The target was a colicin immunity protein, a member of a group of proteins that protect bacteria from colicin toxins. Its binding site comprised two helical stretches and the loop between them, where exposed hydrophobic side chains lay among polar and often acidic ones. The binder was a nanobody (VHH).

Target sequence: MNKMNNKMLLVIREILQSRSSNNLHLVKCLSEGSCTKNEYKELMNLVAIELCDKGFDDTSEPTSYGLELEKIIDQLNHLIWQ

Starting nanobody: EVQLVESGGGLVQPGGSLRLSCAASGVTGGDYTFGWFRQAPGKGREFVATHSTLGTPGRTNYADSVKGRFTISRDNAGNSVYLQMNSLRAEDTAVYYCLFLGYDRGGSGGINFYWGQGTQVTVSS

Backbone model:
Amino acid sequence: MNKMNNKMLLVIREILQSRSSNNLHLVKCLSEGSCTKNEYKELMNLVAIELCDKGFDDTSEPTSYGLELEKIIDQLNHLIWQ
Amino acid sequence: EVQLVESGGGLVQPGGSLRLSCAASGVTGGDYTFGWFRQAPGKGREFVATHSTLGTPGRTNYADSVKGRFTISRDNAGNSVYLQMNSLRAEDTAVYYCLFLGYDRGGSGGINFYWGQGTQVTVSS
């Protein structure tokens, strides 16, 4: 439950590829649960930008993609505070 | 809990400037992201800019359509966020919304987000 599942890792990889490709190396520490607190914060920021940009429909409701992004942010936040 | 009030909208000629404000109340410590969005009549809500305390220093991001013309900023206390809009164009006409994303301290909760009521910007030639 507290581990980043493969679906979440793939979403984060795609976000890194589109928004911050020089940070693709973070996928490894994320999959291992070994990122530093600052690295988790960097990932959380990028996912939050993706949520803002692409996670809402035209009525300001989260899409199914937006709901997935919210879950990813929840998990990253949990990892920051462990 | 967080409440947001936008202000600063109005009518302006093309090439003019406006400064939008979003006042947040109920903000506690921790990390957060402010965002500005806009919605033109008959269109979907469009991302404009974000400013986040996540990172060193705080991060900003802009939609391509506003880069170089709009600047997002916040006051030092983090209770207000601003959008400086320069070189305004007719296509910037929209209701502008402020968004606050708060990240629960201690990691037990999730993300919380709040929308403001919007402020109208009209750029009329």

Residues are numbered sequentially along each chain, not by an antibody convention. Initially, the binder's CDR1 and CDR2 loops and part of its framework met the target helix running from Lys41 to Asp53. CDR3 lay along the target's Glu70 to Trp81 and, with further framework residues, reached the intervening loop around Phe56 and Pro62.

The effect of each substitution was inferred from a predicted complex, so structures and outcomes alike were computed rather than measured. Each variant was built on, and compared with, the best design so far, termed the baseline.

## Variant 1: G106M

Under G106M in CDR3, the predicted interface became neither stronger nor weaker. Gly106 had only grazed the target's Trp81, and methionine found no consistent partner. A hydrophobic side chain generally helps only if it can be buried, which this one apparently could not. The starting design remained the baseline.

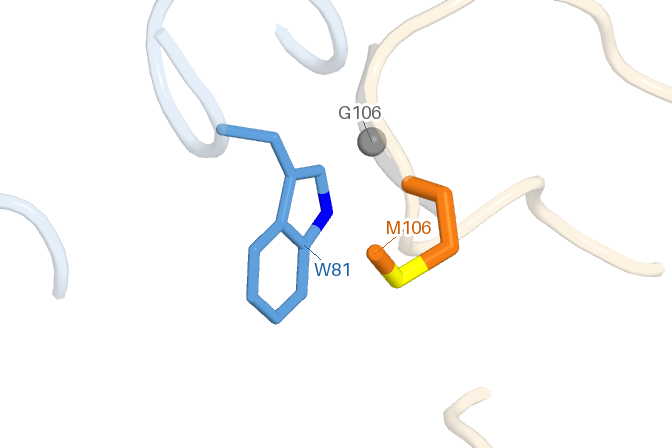
G106M beside target Trp81, with the old residue in gray, the new in orange and the target's in blue. In every panel, a dashed line is a polar contact in that particular model; the text counts only contacts that most of the models share.

## Variant 2: S52T and L99I

When introduced together, S52T in CDR2 and L99I in CDR3 impaired predicted binding and were discarded. Ser52 had hydrogen-bonded to the target's Asn45, whereas threonine merely rested against it. Ile99 sat more closely on target Cys52 than leucine had, but the binder's Gly107 lost its backbone hydrogen bond to target His78. The added packing may not have repaid the lost polar contacts.

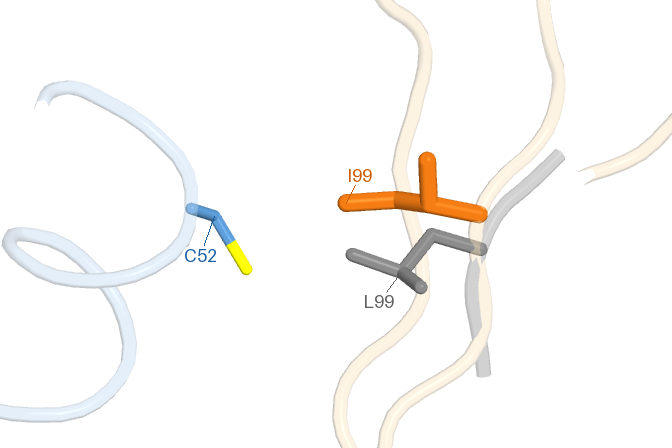
L99I shown with target Cys52.

## Variant 3: G107R and F113R

For the variant carrying G107R and F113R, both in CDR3, the computed strength of binding grew. Phe113 had lain against the target's Phe56, Pro62 and Glu70. Arginine preserved the packing with Phe56 and Pro62 and formed a salt bridge with Glu70, its hydrocarbon stem and charged tip suiting a nonpolar patch with an acidic rim. Arg107 held no stable contact and gave up the backbone bond to target His78. Position 113 was therefore the likelier source of the gain, although the two were not separated. Both entered the baseline.

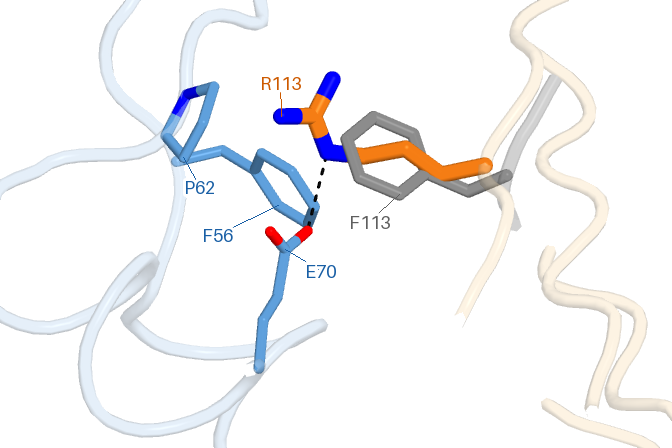
F113R among target Phe56, Pro62 and Glu70.

## Variant 4: D31P

Under D31P in CDR1, the modelled interface was essentially as strong as before. Proline abolished the salt bridge to the target's Lys41, and that between binder Arg59 and target Glu42 also disappeared. New contacts elsewhere, including binder Phe37 on target Phe56 and binder Thr50 on target Ile49, may have compensated. Asp31 seemed dispensable but stayed in the baseline.

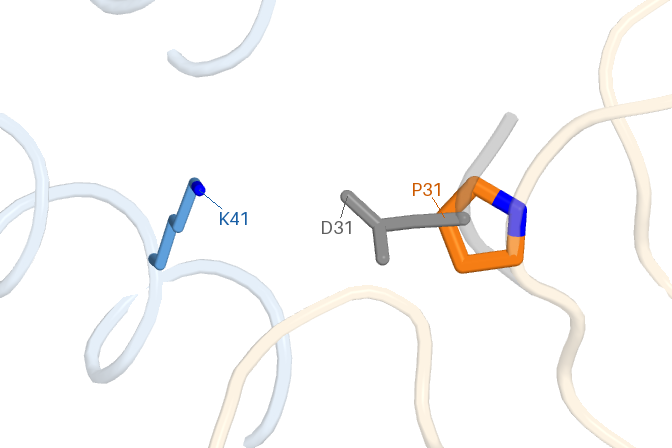
D31P shown with target Lys41.

## Variant 5: D31T and R113I

Introducing D31T in CDR1 with R113I in CDR3 severely impaired predicted binding, and neither was kept. Thr31 lost the salt bridge to the target's Lys41 and only brushed its Trp81. Ile113 still met target Phe56 but, being shorter and uncharged, engaged neither Pro62 nor Glu70. Because replacing Asp31 had just been tolerated, the loss of Arg113 was the more probable cause.

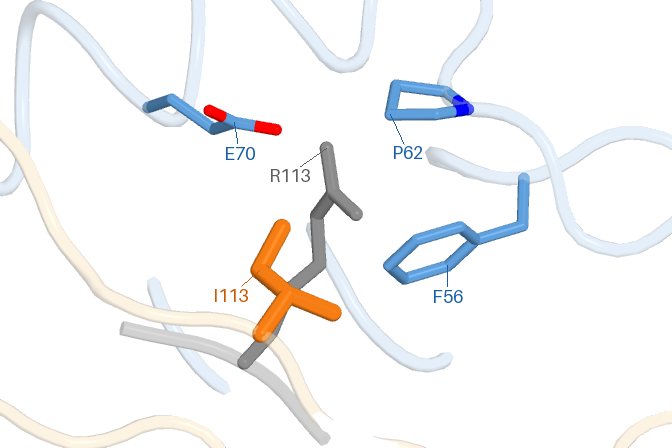
R113I with target Phe56, Pro62 and Glu70.

## Variant 6: R113G

For the R113G variant, the expected strength of binding shrank sharply. Glycine offered nothing to the target's Phe56, Pro62 or Glu70, and the nearby binder residues Ile111 and Trp115 lost their hydrogen bonds to target Asp74 and Ser60, respectively. This single substitution isolated the importance of the side chain at 113, which may also have steadied the end of CDR3. Arg113 was retained.

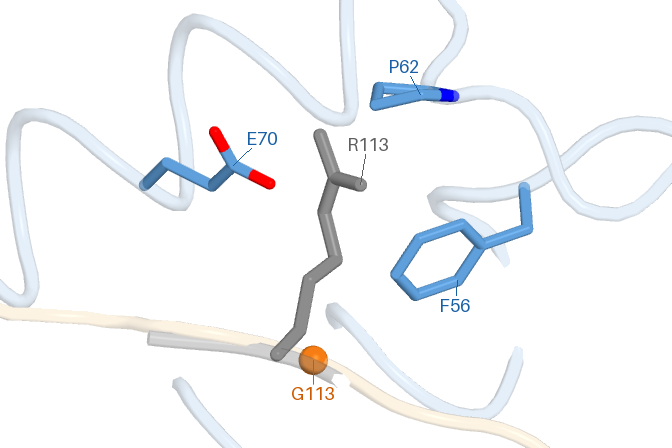
R113G facing target Phe56, Pro62 and Glu70.

## Variant 7: L54R and Y103F

Under L54R in CDR2 and Y103F in CDR3, the predicted interface became weaker. Leu54 had nestled among the target's Lys41, Met44 and Asn45; arginine left Met44 and brought a positive charge close to Lys41. Phe103 kept tyrosine's contact with target Met44 but not that with Ile73. Charge repulsion and reduced hydrophobic packing were both plausible causes, and the baseline was unchanged.

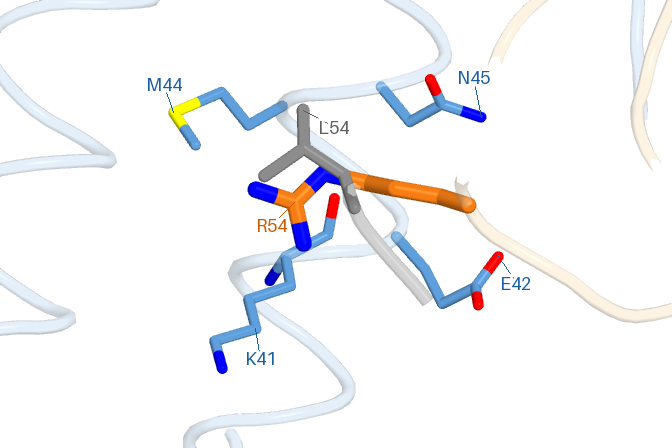
L54R near target Lys41, Glu42, Met44 and Asn45.

## Variant 8: D104G and G106K

When introduced into CDR3, D104G and G106K had no appreciable effect on computed binding. Residue 104 hydrogen-bonded to the target's Asn77 through its backbone, so glycine could serve as aspartate had. Lys106 only skimmed target Trp81. Neither side chain appeared to matter much, and neither substitution was adopted.

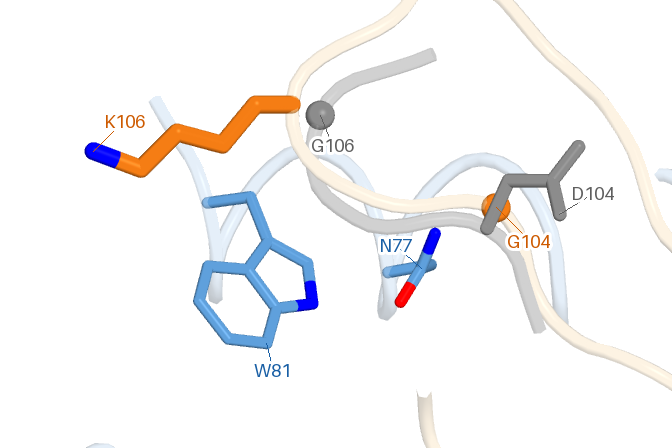
D104G and G106K beside target Asn77 and Trp81.

## Variant 9: S52I and L54E

For the CDR2 variant with S52I and L54E, predicted binding strength fell, and the baseline stood. Ile52 added packing against the target's Asn45 and Ile49. Glu54 formed a salt bridge with target Lys41 but surrendered leucine's packing on Lys41, Met44 and Asn45. Both charges at position 54 had now accompanied a decline, suggesting a preference for a nonpolar residue, although each came with a second substitution.

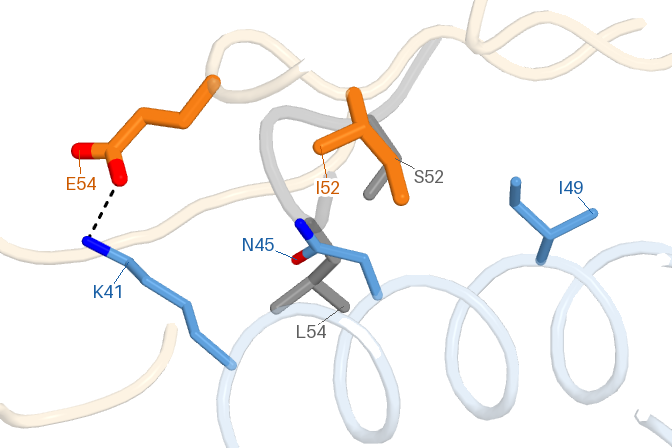
L54E and S52I with target Lys41, Asn45 and Ile49, the old binder superimposed on the new pose.

## Variant 10: R105I

Under R105I in CDR3, the modelled interface weakened. Both side chains lay against the target's Trp81, so the local contacts did not explain the difference. Arginine's flat, charged end can interact favorably with an aromatic ring in a way isoleucine cannot, which may have mattered. The binder's Trp115 also lost its packing on target Phe56 and its hydrogen bond to Ser60. Arg105 was kept.

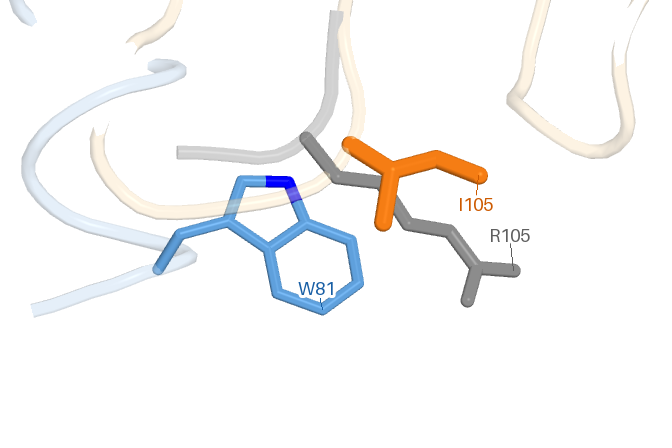
R105I against target Trp81.

## Variant 11: G110K

When introduced into CDR3, G110K improved predicted binding and joined the baseline. Glycine had scarcely reached the target's Asp74, whereas lysine packed against it, and the binder's Arg107 came to rest on target Trp81. No salt bridge was seen for Lys110, but its added surface and positive charge plausibly suited this acidic stretch of helix.

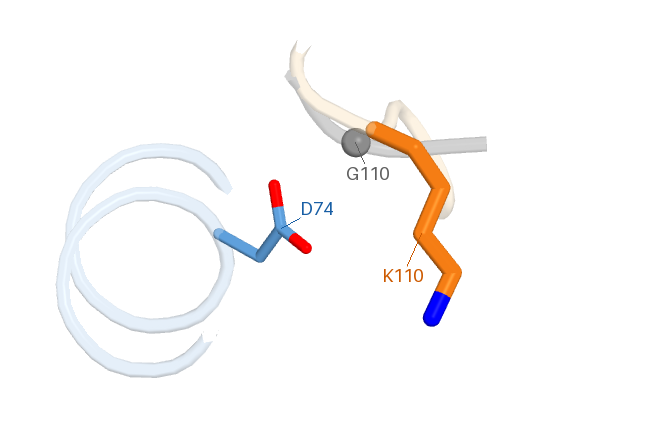
G110K shown with target Asp74.

## Variant 12: T56Y and D104R

With T56Y in CDR2 and D104R in CDR3, the computed strength of binding persisted. Thr56 had made only glancing contact with the target's Glu42, and tyrosine found no lasting partner. Arg104 kept the backbone hydrogen bond to target Asn77, again suggesting that the side chain there was incidental. The pair was not carried forward.

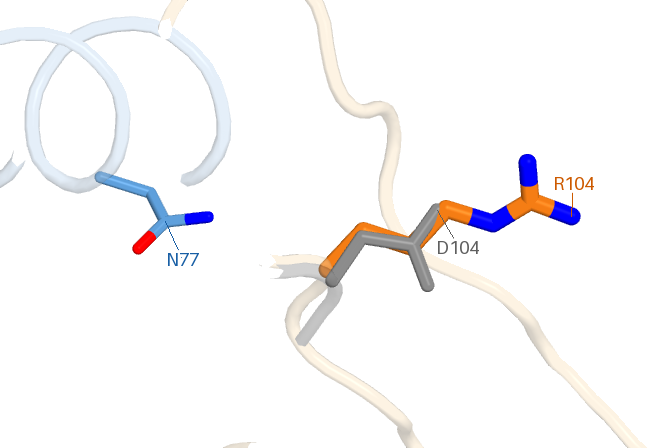
D104R beside target Asn77.

## Variant 13: G106S

Under G106S in CDR3, the predicted interface neither gained nor lost strength. Ser106 made a backbone hydrogen bond to the target's Asn77, while binder Arg107 lost its packing on target Trp81, perhaps an even exchange. Methionine, lysine and serine had all now been tolerated at 106 without evident benefit, and glycine remained.

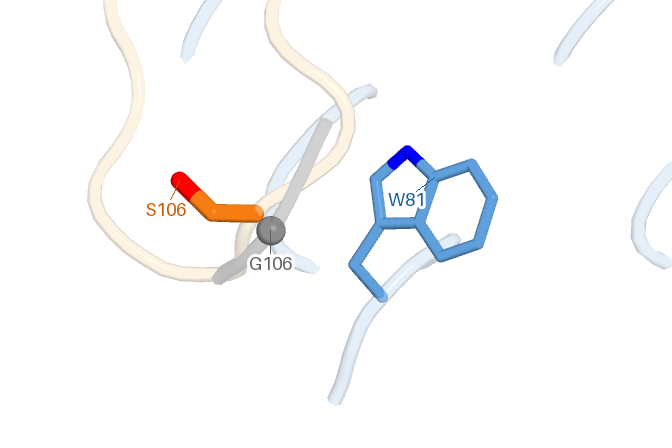
G106S near target Trp81.

## Variant 14: K110T and R113G

Introducing K110T and R113G into CDR3 greatly impaired modelled binding, and both were rejected. Thr110 made only marginal contact with the target's Asp74 and Asn77, and Gly113 again left its Phe56, Pro62 and Glu70 without their arginine partner. The binder's Phe47 and Thr50 also lost their packing on target Cys52. R113G alone had already caused a large decline, so the share due to K110T could not be judged.

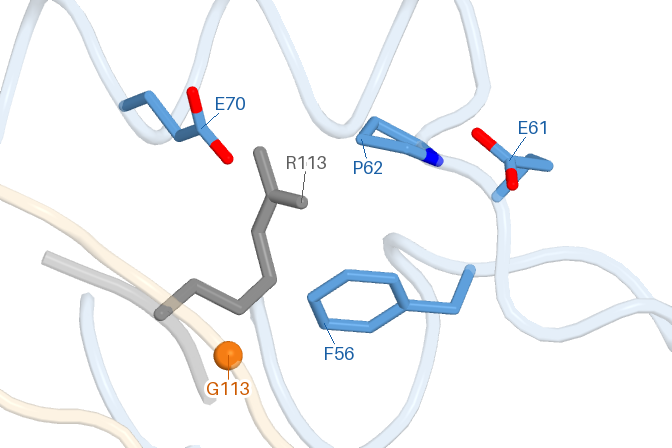
R113G with target Phe56, Glu61, Pro62 and Glu70.

## Variant 15: L54F and N112H

For the variant combining L54F in CDR2 with N112H in CDR3, predicted binding strength rose. Phe54 kept contact with the target's Met44, exchanged Lys41 for Ala48 and hydrogen-bonded to Asn45 through its backbone. The binder's Thr33 and Thr50 gained packing on target Ala48 and Ile49, although binder Tyr103 left target Met44 and Ile73, and binder Asp104 lost its bond to Asn77. Residue 112 had no consistent contact before or after, so the fit of an aromatic ring on this hydrophobic patch was the likelier, though unisolated, explanation. Both substitutions entered the baseline.

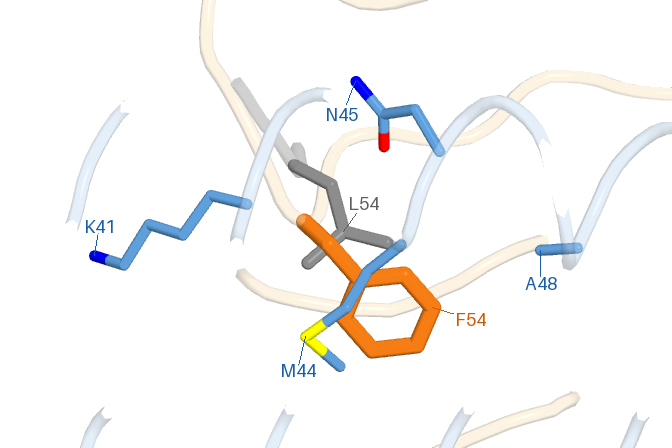
L54F among target Lys41, Met44, Asn45 and Ala48.

## Variant 16: T50L and R59I

Under T50L and R59I in CDR2, the computed interface became weaker. Leu50 added the target's Ala48 to its contacts with Ile49 and Cys52. Ile59 preserved packing on target Asn45, Leu46 and Ile49 but could not reproduce arginine's hydrogen bond to Ser20. In the binder's framework, Arg45 and Asn61 lost hydrogen bonds to target Ser60 and Asp53. These polar losses seemingly outweighed the extra packing and a new salt bridge from binder Arg113 to target Glu61. Neither substitution was kept.

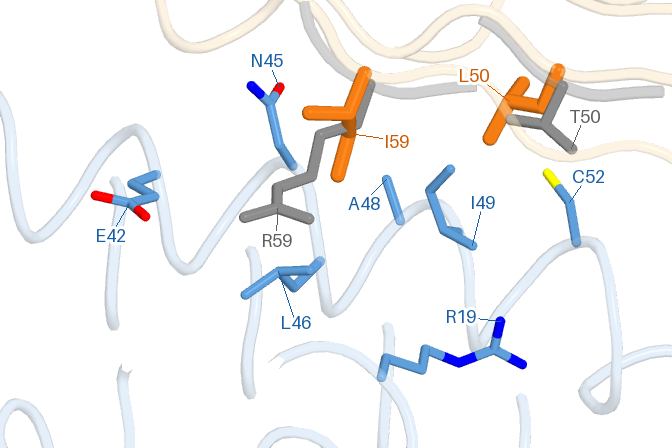
R59I and T50L with target Arg19, Glu42, Asn45, Leu46, Ala48, Ile49 and Cys52.

## Variant 17: R107K

When introduced into CDR3, R107K had little effect on expected binding. Arg107 had lain on the target's Trp81 and made a backbone hydrogen bond to its Asn77, whereas lysine only grazed Asn77. Those contacts evidently contributed little, or the conserved charge was sufficient. Arginine stayed in the baseline.

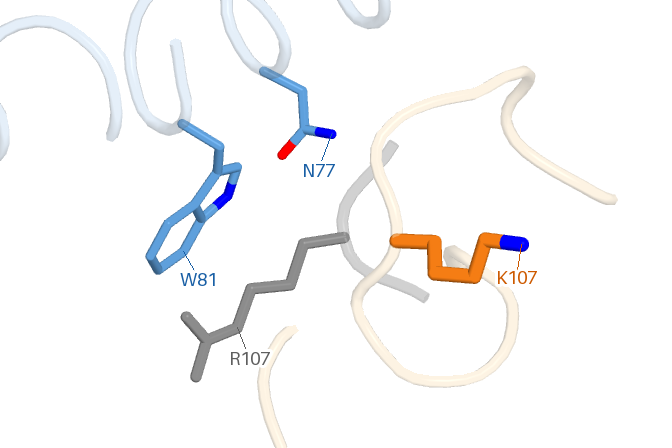
R107K beside target Asn77 and Trp81.

## Variant 18: G109N and I111D

For the CDR3 variant with G109N and I111D, the predicted strength of binding diminished. Residue 109 stayed at the fringe of the target's Asp74. Ile111 had packed against target Glu70 and Ile73 and bonded to Asp74 through its backbone, and aspartate kept none of these contacts. A carboxylate was probably unwelcome among acidic neighbors, though a contribution from G109N could not be excluded. The pair was discarded.

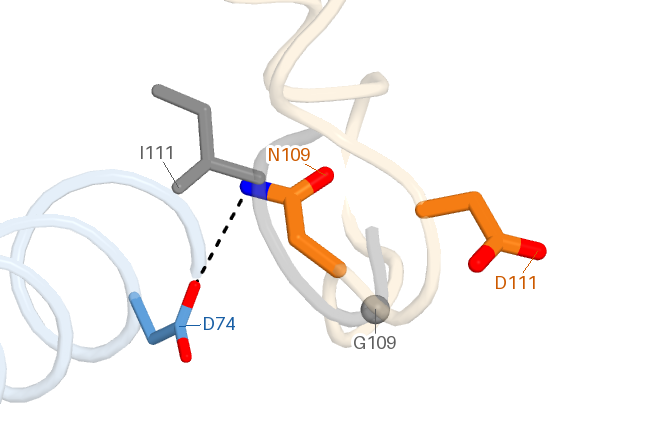
I111D and G109N near target Asp74, the old binder superimposed on the new pose.

## The final design and the target's preferences

The best design overall was variant 15, which carried L54F, G107R, G110K, N112H and F113R. It was predicted to bind far better than the starting nanobody, and its interface was modelled with confidence.

Final nanobody: EVQLVESGGGLVQPGGSLRLSCAASGVTGGDYTFGWFRQAPGKGREFVATHSTFGTPGRTNYADSVKGRFTISRDNAGNSVYLQMNSLRAEDTAVYYCLFLGYDRGRSGKIHRYWGQGTQVTVSS

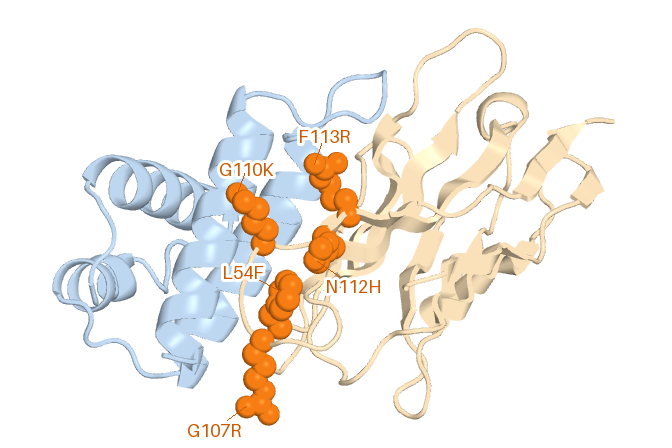
The whole final complex, with the target in pale blue, the binder in pale orange and the side chains that differ from the start as orange spheres.

The predictions most clearly favored arginine at binder position 113, where one side chain covered the target's Phe56 and Pro62 and paired with Glu70. Along the adjoining target helix, they favored Lys110 against Asp74, Arg105 against Trp81 and, less certainly, a hydrophobic residue at 111 against Glu70 and Ile73. On the other helix, they pointed to a nonpolar, preferably aromatic, residue at binder position 54 over target Met44 and Ala48, supported by the binder's small polar Thr50 and Ser52 and its hydrogen-bonding Arg59.

Binder positions 31, 56, 104, 106 and 107 each tolerated change. The predictions disfavored glycine or isoleucine at 113 and isoleucine at 105. On the evidence of paired substitutions, they also disfavored either charge at 54, an acid at 111, and the exchange of CDR2 hydrogen bonds for additional hydrophobic bulk.